Designing a nanobody against an ArsR family regulator

How can a binder grip a surface where charged and polar side chains lie among small hydrophobic patches? Arginine and lysine offer both charged tips and greasy stems, and covering a charge without giving it a partner is costly. This is the problem posed by the site on our target, an ArsR family transcriptional regulator from Exiguobacterium. Nothing here is measured: all structures and outcomes are computed predictions.

Target sequence: MEERLASLFQALADPNRLRMIELLRKQEWTVVMMANQLGISQPQASKHLRILYDAGLVTVTIDANRRRYALKSQALEPLDAWRTYMARETERLDRLETFLAESQREENGS

Starting nanobody: QVQLQESGGGLVQAGGSLRLSCAASGRIFSIFEMGWYRQAPGKERELVATILDDGFTIYADSVRGRFTIARDNAKNTVYLQMNSLNPEDTAVYYCNALIQVRGVKKYYDYWGQGTQVTVSS

Numbering is sequential along each chain, with no antibody scheme. Each trial alters the nanobody and is compared with the reference, the best design so far.

What does Leu98Lys do in CDR3, where the leucine grazes the target's Gln42, Ser46 and Arg67? It is predicted to destabilize the complex greatly and is dropped. No reliable binding arrangement emerges, perhaps because it puts a positive charge near Arg67.

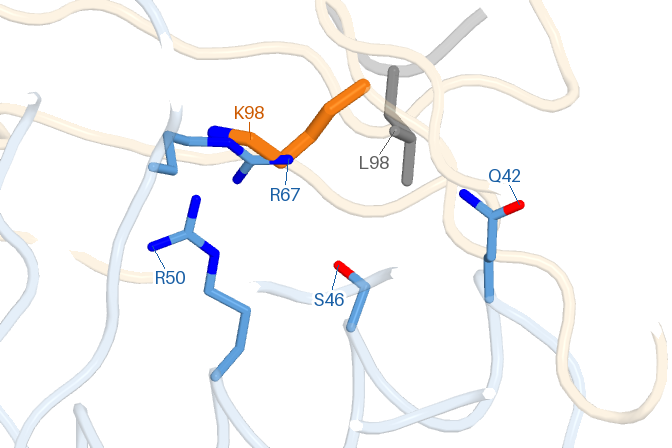
Leu98Lys overlaid on the reference pose near target Gln42, Ser46, Arg50 and Arg67, with the old side chain gray, the new one orange and target residues blue. The close-ups each come from a single predicted structure, whose polar contacts are dashed; the text follows the consensus of the predictions, so the two can differ.

What about Leu52Gly, which removes a CDR2 side chain resting on the target's Lys47? Predicted binding is about the same, and the reference stays. Glycine only brushes the target's Arg50. The binder's Thr50 leaves that arginine, Glu33 packs against it, and Tyr37 moves its hydrogen bond from there to the target's Arg67. This reshuffling may offset the missing leucine.

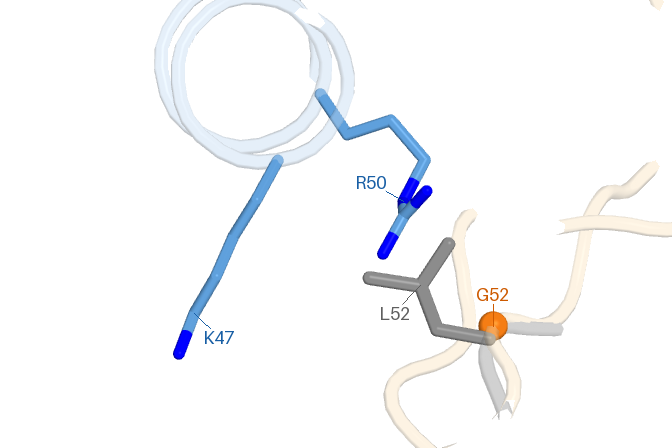
Leu52Gly beside target Lys47 and Arg50.

How does Asn96Met fare at the base of CDR3, where asparagine lightly touches the target's Arg67? The variant is predicted to bind far more weakly and is set aside. Its placement is too uncertain to show why.

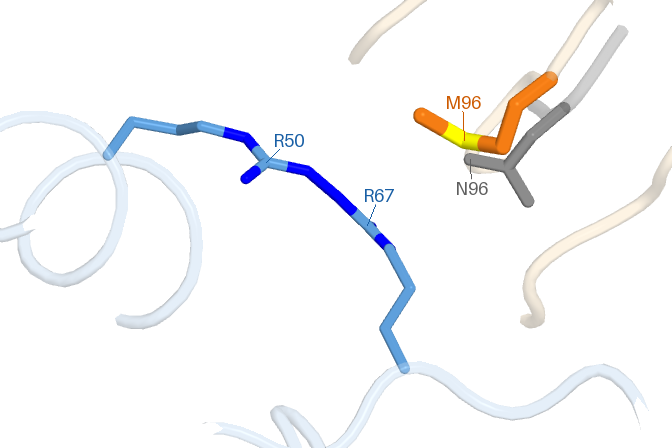
Asn96Met near target Arg50 and Arg67.

What follows from Thr50Trp and Phe56Trp in CDR2, where the old residues lean on the target's Arg50 and Ile51, respectively? Predicted binding hardly changes, so neither is kept. Trp50 touches the target's Arg50 and Tyr69, while Trp56 spans its Lys47, Arg50 and Ile51. Losses elsewhere may cancel the extra coverage: the framework's Tyr37, Leu47 and Arg64 let go of the target's Arg50, Val60 and Asp54, respectively.

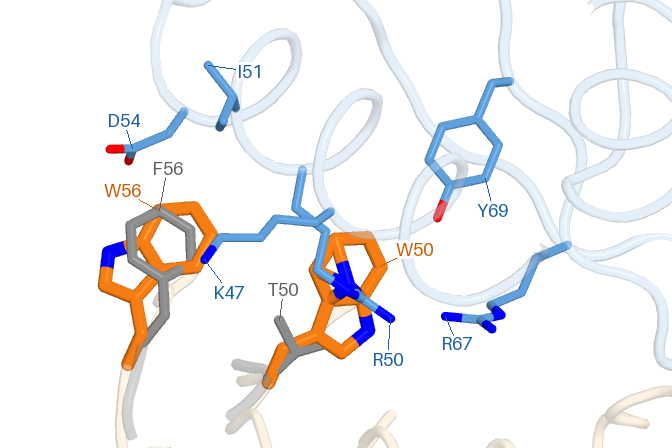
Thr50Trp and Phe56Trp among target Lys47, Arg50, Ile51 and Tyr69.

What if Thr50Gln, Ile58Trp and Leu98Trp come together? Thr50 and Ile58 in CDR2 both rest on the target's Arg50, Ile58 also meets its Tyr53, and Leu98 skims its Gln42, Ser46 and Arg67. The set is predicted to diminish binding sharply and is discarded. No dependable pose results; crowding is plausible, but no single substitution can be blamed.

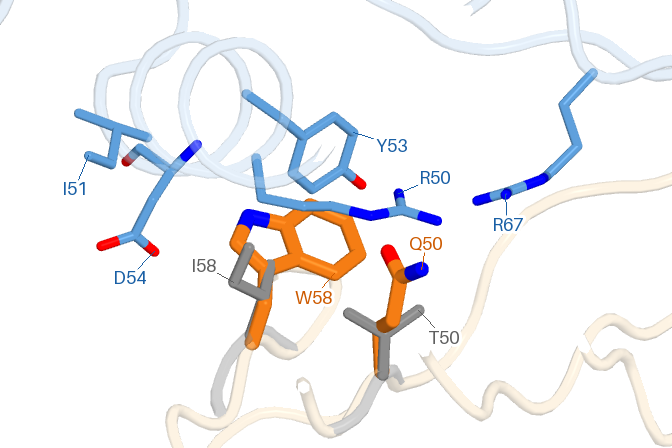
Thr50Gln and Ile58Trp overlaid on the reference pose near target Arg50 and Tyr53.

Does Thr57Glu matter, at a CDR2 position with no lasting target contact? It is predicted to stabilize the complex, and this variant becomes the reference. Glutamate makes no lasting contact either, and the binder's Trp111 stops packing on the target's Arg67, so contacts do not explain the gain. Distant attraction to the basic site is one possibility.

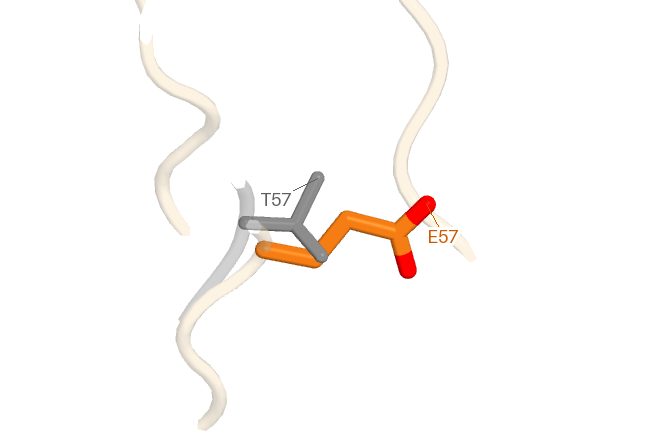
Thr57Glu, with no target residue close enough to draw.

What happens with Leu98Glu, Arg102Glu and Lys106Asp in CDR3? Leu98 grazes the target's Ser46 and Arg67, Lys106 grazes its Gln42, and Arg102 has no steady partner. The trio is predicted to destabilize the complex severely and is not retained. The model finds no convincing fit. Adding acids is evidently no general recipe here, perhaps because they disturb the loop or bury a charge.

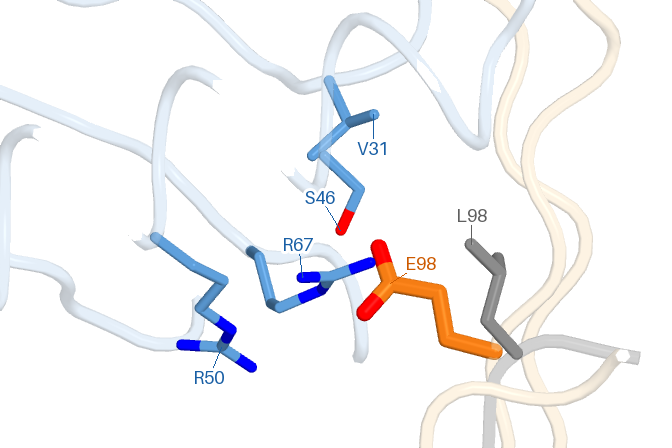
Leu98Glu overlaid on the reference pose near target Ser46, Arg50 and Arg67.

How do Thr50Leu, Tyr107Lys and Asp109Tyr act together? Thr50 rests on the target's Arg50. In CDR3, Tyr107 covers the target's Gln42 and Pro43 and makes a backbone hydrogen bond with Gln42, while Asp109 forms a salt bridge with its Arg67. This variant is predicted to bind much more weakly, leaving the reference in place. Its pose is unresolved, though losing both a packing ring and an acid is a likely cause.

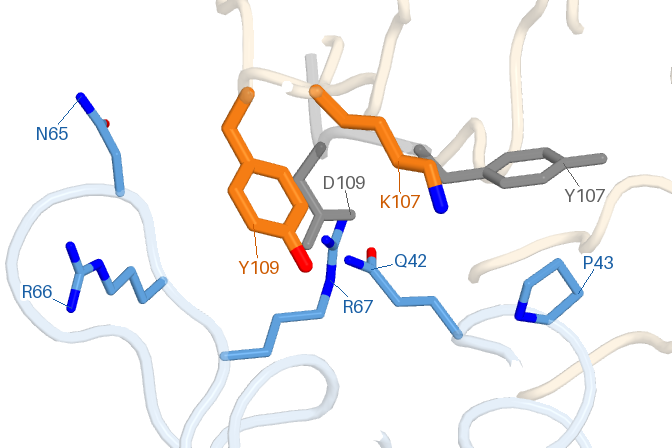
Tyr107Lys and Asp109Tyr near target Gln42, Pro43 and Arg67.

What comes of Phe56Met and Lys106Thr, whose original side chains pack on the target's Ile51 and brush its Gln42, respectively? The pair is predicted to boost binding, and both are carried forward. Met56 and Thr106 keep the same partners. A flexible methionine may fit better, or shedding a positive charge may help, but the contacts cannot decide between them.

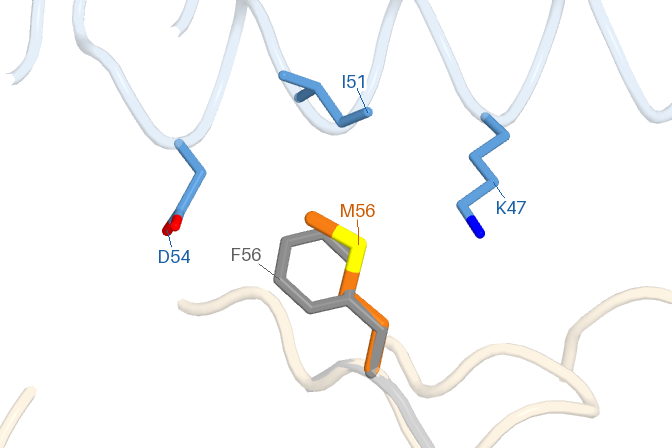
Phe56Met beside target Lys47, Ile51 and Asp54.

Does length matter in Asp54Glu, where the binder's CDR2 aspartate forms a salt bridge with the target's Lys47? Binding is predicted to be essentially unchanged, so aspartate stays. Glutamate makes the same bridge, suggesting that the flexible lysine accommodates either reach.

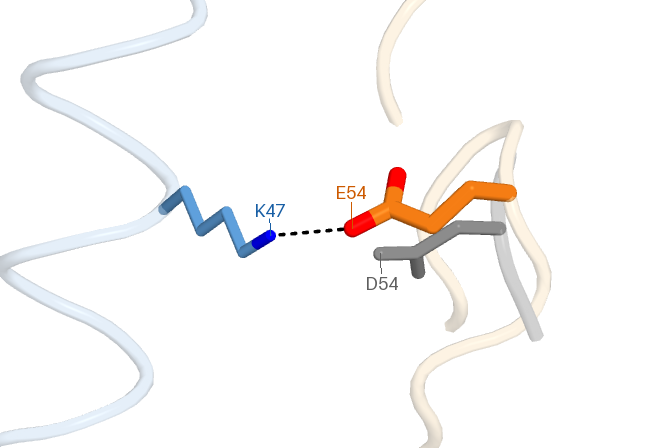
Asp54Glu beside target Lys47.

What is the effect of Met56Phe, Lys105Arg and Thr106Gly? Met56 lies against the target's Ile51; in CDR3, Lys105 has no regular partner and Thr106 just reaches the target's Gln42. The combination is predicted to diminish binding greatly and is dropped. No trustworthy pose is found. Earlier references tolerate Phe56, so suspicion falls on CDR3, which glycine could loosen, although this is not tested separately.

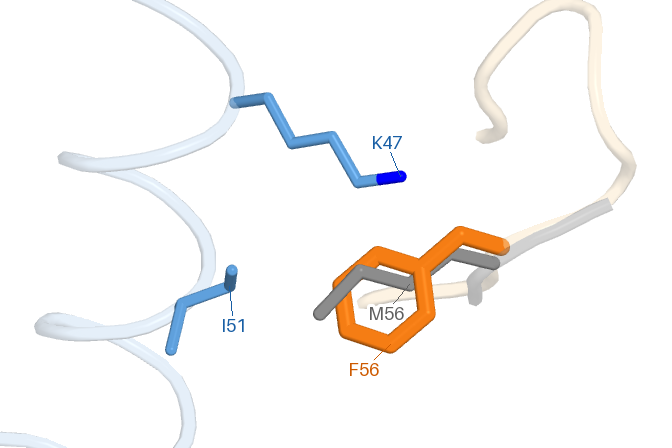
Met56Phe near target Lys47 and Ile51.

Where do Phe32Glu, Asp54Asn and Leu98Ile lead? Phe32 in CDR1 covers the target's Pro43, Ser46 and Lys47, the binder's Asp54 pairs with that lysine, and Leu98 skims the target's Ser46 and Arg67. Together they are predicted to destabilize the complex strongly, and none is kept. Glu32 still touches Pro43 and hydrogen bonds to Ser46, and Ile98 packs on Arg67, but Asn54 only grazes Lys47. The lost salt bridge and reduced hydrophobic cover may outweigh these new contacts.

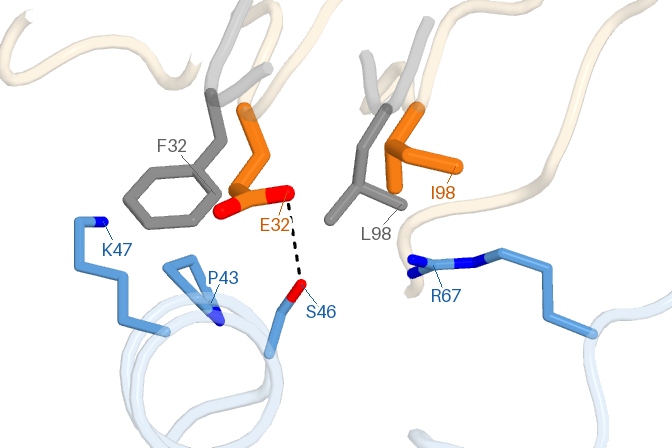
Phe32Glu and Leu98Ile near target Pro43, Ser46, Lys47 and Arg67.

How does Asn96Met behave in the present reference, where the asparagine has no steady target contact? It is predicted to bind more weakly and is not adopted. Met96 packs on the target's Arg67, while the binder's Asp109 gains a hydrogen bond to that residue's backbone and Arg45 gains one to the target's Asn65. However, the binder's Tyr37 and Thr50 release the target's Arg50, and Met56 leaves its Ile51. Gains on one side seem to cost more on the other.

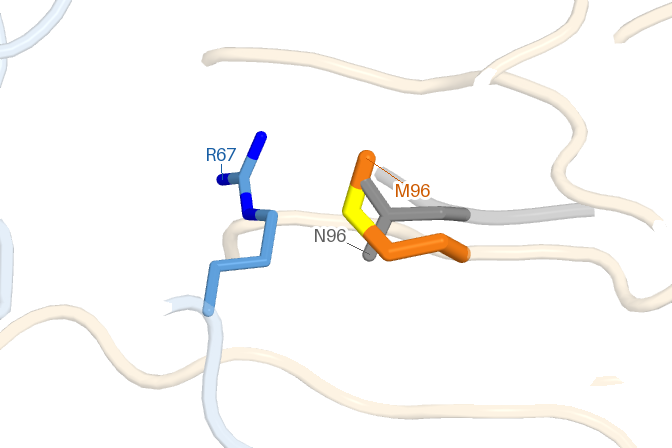
Asn96Met beside target Arg67.

What if Asn96Met is joined by Phe32Leu and Ile58Met? Asn96 lacks a steady partner, Phe32 covers the target's Pro43, Ser46 and Lys47, and Ile58 rests on its Arg50 and Tyr53. This variant is predicted to bind more tightly and becomes the reference. Leu32 touches only Pro43, Met58 keeps both partners, and Met96 packs on Arg67.

Around the target's Arg50, the binder's Thr50 trades packing for a hydrogen bond, Leu52 moves in, and Tyr37 loses its hydrogen bond. The binder's Arg45 gains a hydrogen bond to the target's Asn65, while Glu33 loses one to its Ser46. Since Met96 alone is unfavorable, one or both companions probably let the interface settle differently.

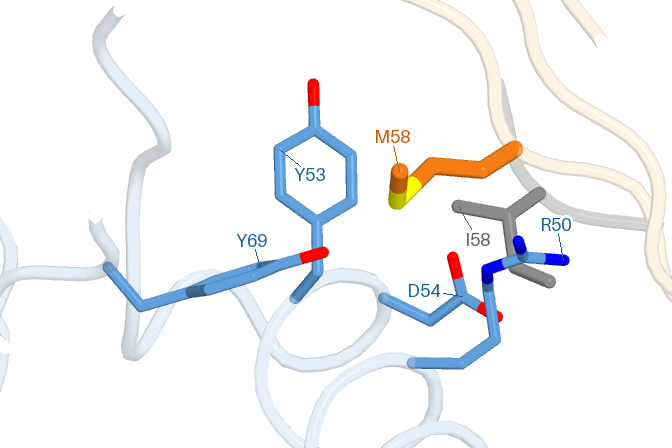
Ile58Met among target Arg50, Tyr53, Asp54 and Tyr69.

What do Thr106Arg and Tyr108Arg do in CDR3, where Thr106 now packs on the target's Val32 and Tyr108 has no consistent contact? They are predicted to diminish binding and are left out. Arg106 still meets Val32, Arg108 finds no partner, and the binder's Met56 loses a backbone hydrogen bond with the target's Arg50. Extra positive charge near a basic surface may be responsible.

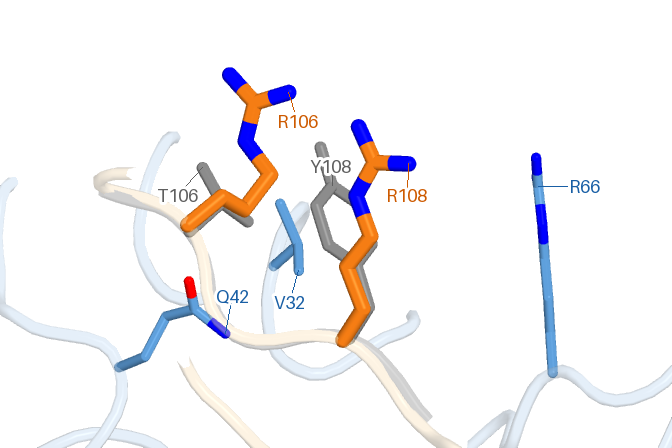
Thr106Arg and Tyr108Arg near target Val32, Gln42 and Arg66.

How does Leu32Met compare, given that the leucine sits on the target's Pro43? The substitution is predicted to destabilize the complex, so leucine remains. Methionine reaches the target's Ser46 as well as Pro43, so lost contact is not the explanation. Its flexible chain may cost more to hold still.

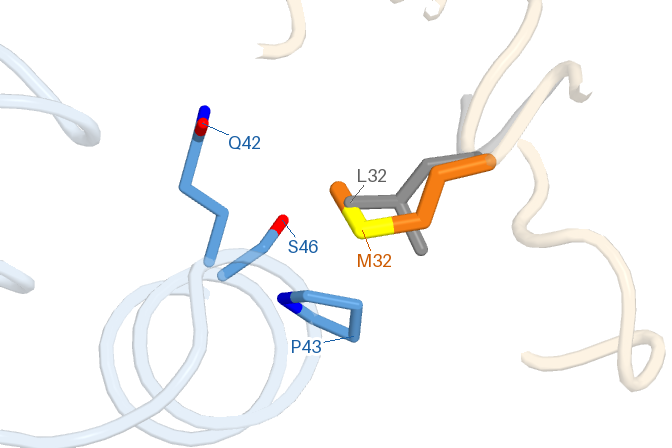
Leu32Met near target Gln42, Pro43 and Ser46.

What about Leu32Met with Met58Tyr and Tyr107Thr? Leu32 touches the target's Pro43, Met58 its Arg50 and Tyr53, and Tyr107 its Gln42 and Pro43, with a backbone hydrogen bond to Gln42. The variant is predicted to bind far more weakly and is discarded. It cannot be placed with confidence. The drop exceeds that for Leu32Met alone, which suggests a cost from a rigid ring at 58, a missing ring at 107, or both.

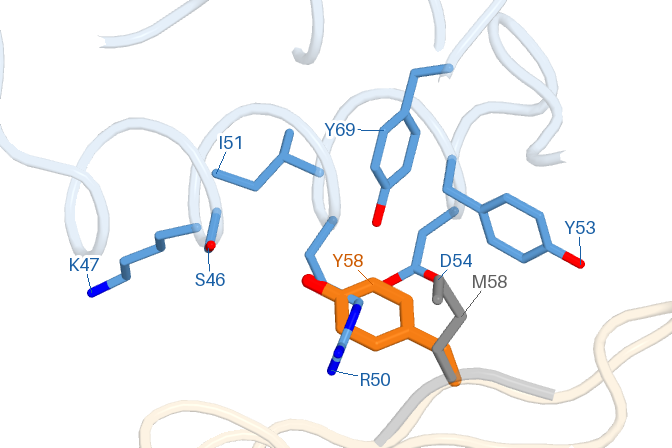
Met58Tyr overlaid on the reference pose near target Arg50, Tyr53 and Asp54.

The best design overall carries Phe32Leu, Phe56Met, Thr57Glu, Ile58Met, Asn96Met and Lys106Thr. It is predicted to bind far more tightly than the starting nanobody, although its modelled interface is only moderately certain.

Final nanobody: QVQLQESGGGLVQAGGSLRLSCAASGRIFSILEMGWYRQAPGKERELVATILDDGMEMYADSVRGRFTIARDNAKNTVYLQMNSLNPEDTAVYYCMALIQVRGVKTYYDYWGQGTQVTVSS

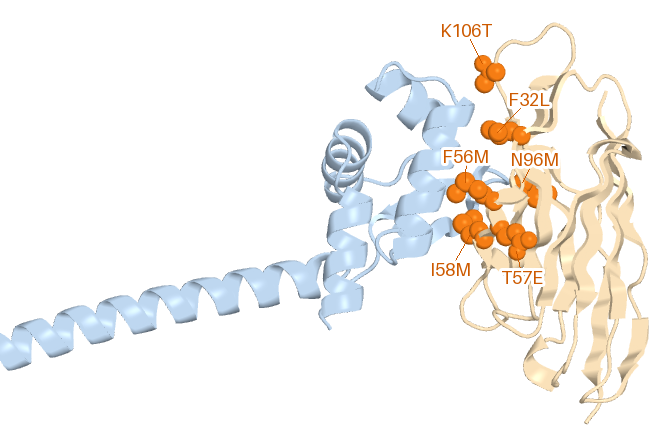
The whole final complex, with the target pale blue, the binder pale orange and side chains that differ from the start as orange spheres.

What, then, does this target want from a binder? The predictions favor meeting its arginines with both acids and packing. Binder Glu33 pairs with target Arg50 and Arg67, and binder Asp109 with Arg67. The binder's small, polar Thr50 hydrogen bonds to Arg50, while Leu52, Met56 and Met58 supply hydrophobic cover. Framework aromatics Tyr37 and Trp111 lie over the target's Ile62 and Arg67, and framework Leu47 and Arg45 meet its Tyr53 and Asn65. Around the target's Gln42 and Pro43, the models favor the ring of Tyr107 and leucine over methionine at binder position 32. They also favor glutamate at 57, for unclear reasons, and methionine at 96 only alongside the changes at 32 and 58.

The predictions argue against lysine at binder position 98 and extra positive charge in CDR3. Every variant that replaces Leu98 or Tyr107, or removes the acid at binder position 54 or 109, is predicted to bind far more weakly, though nearly all carry other substitutions too. Added bulk or contact is no reliable gain here, and a side chain is best judged together with its neighbors.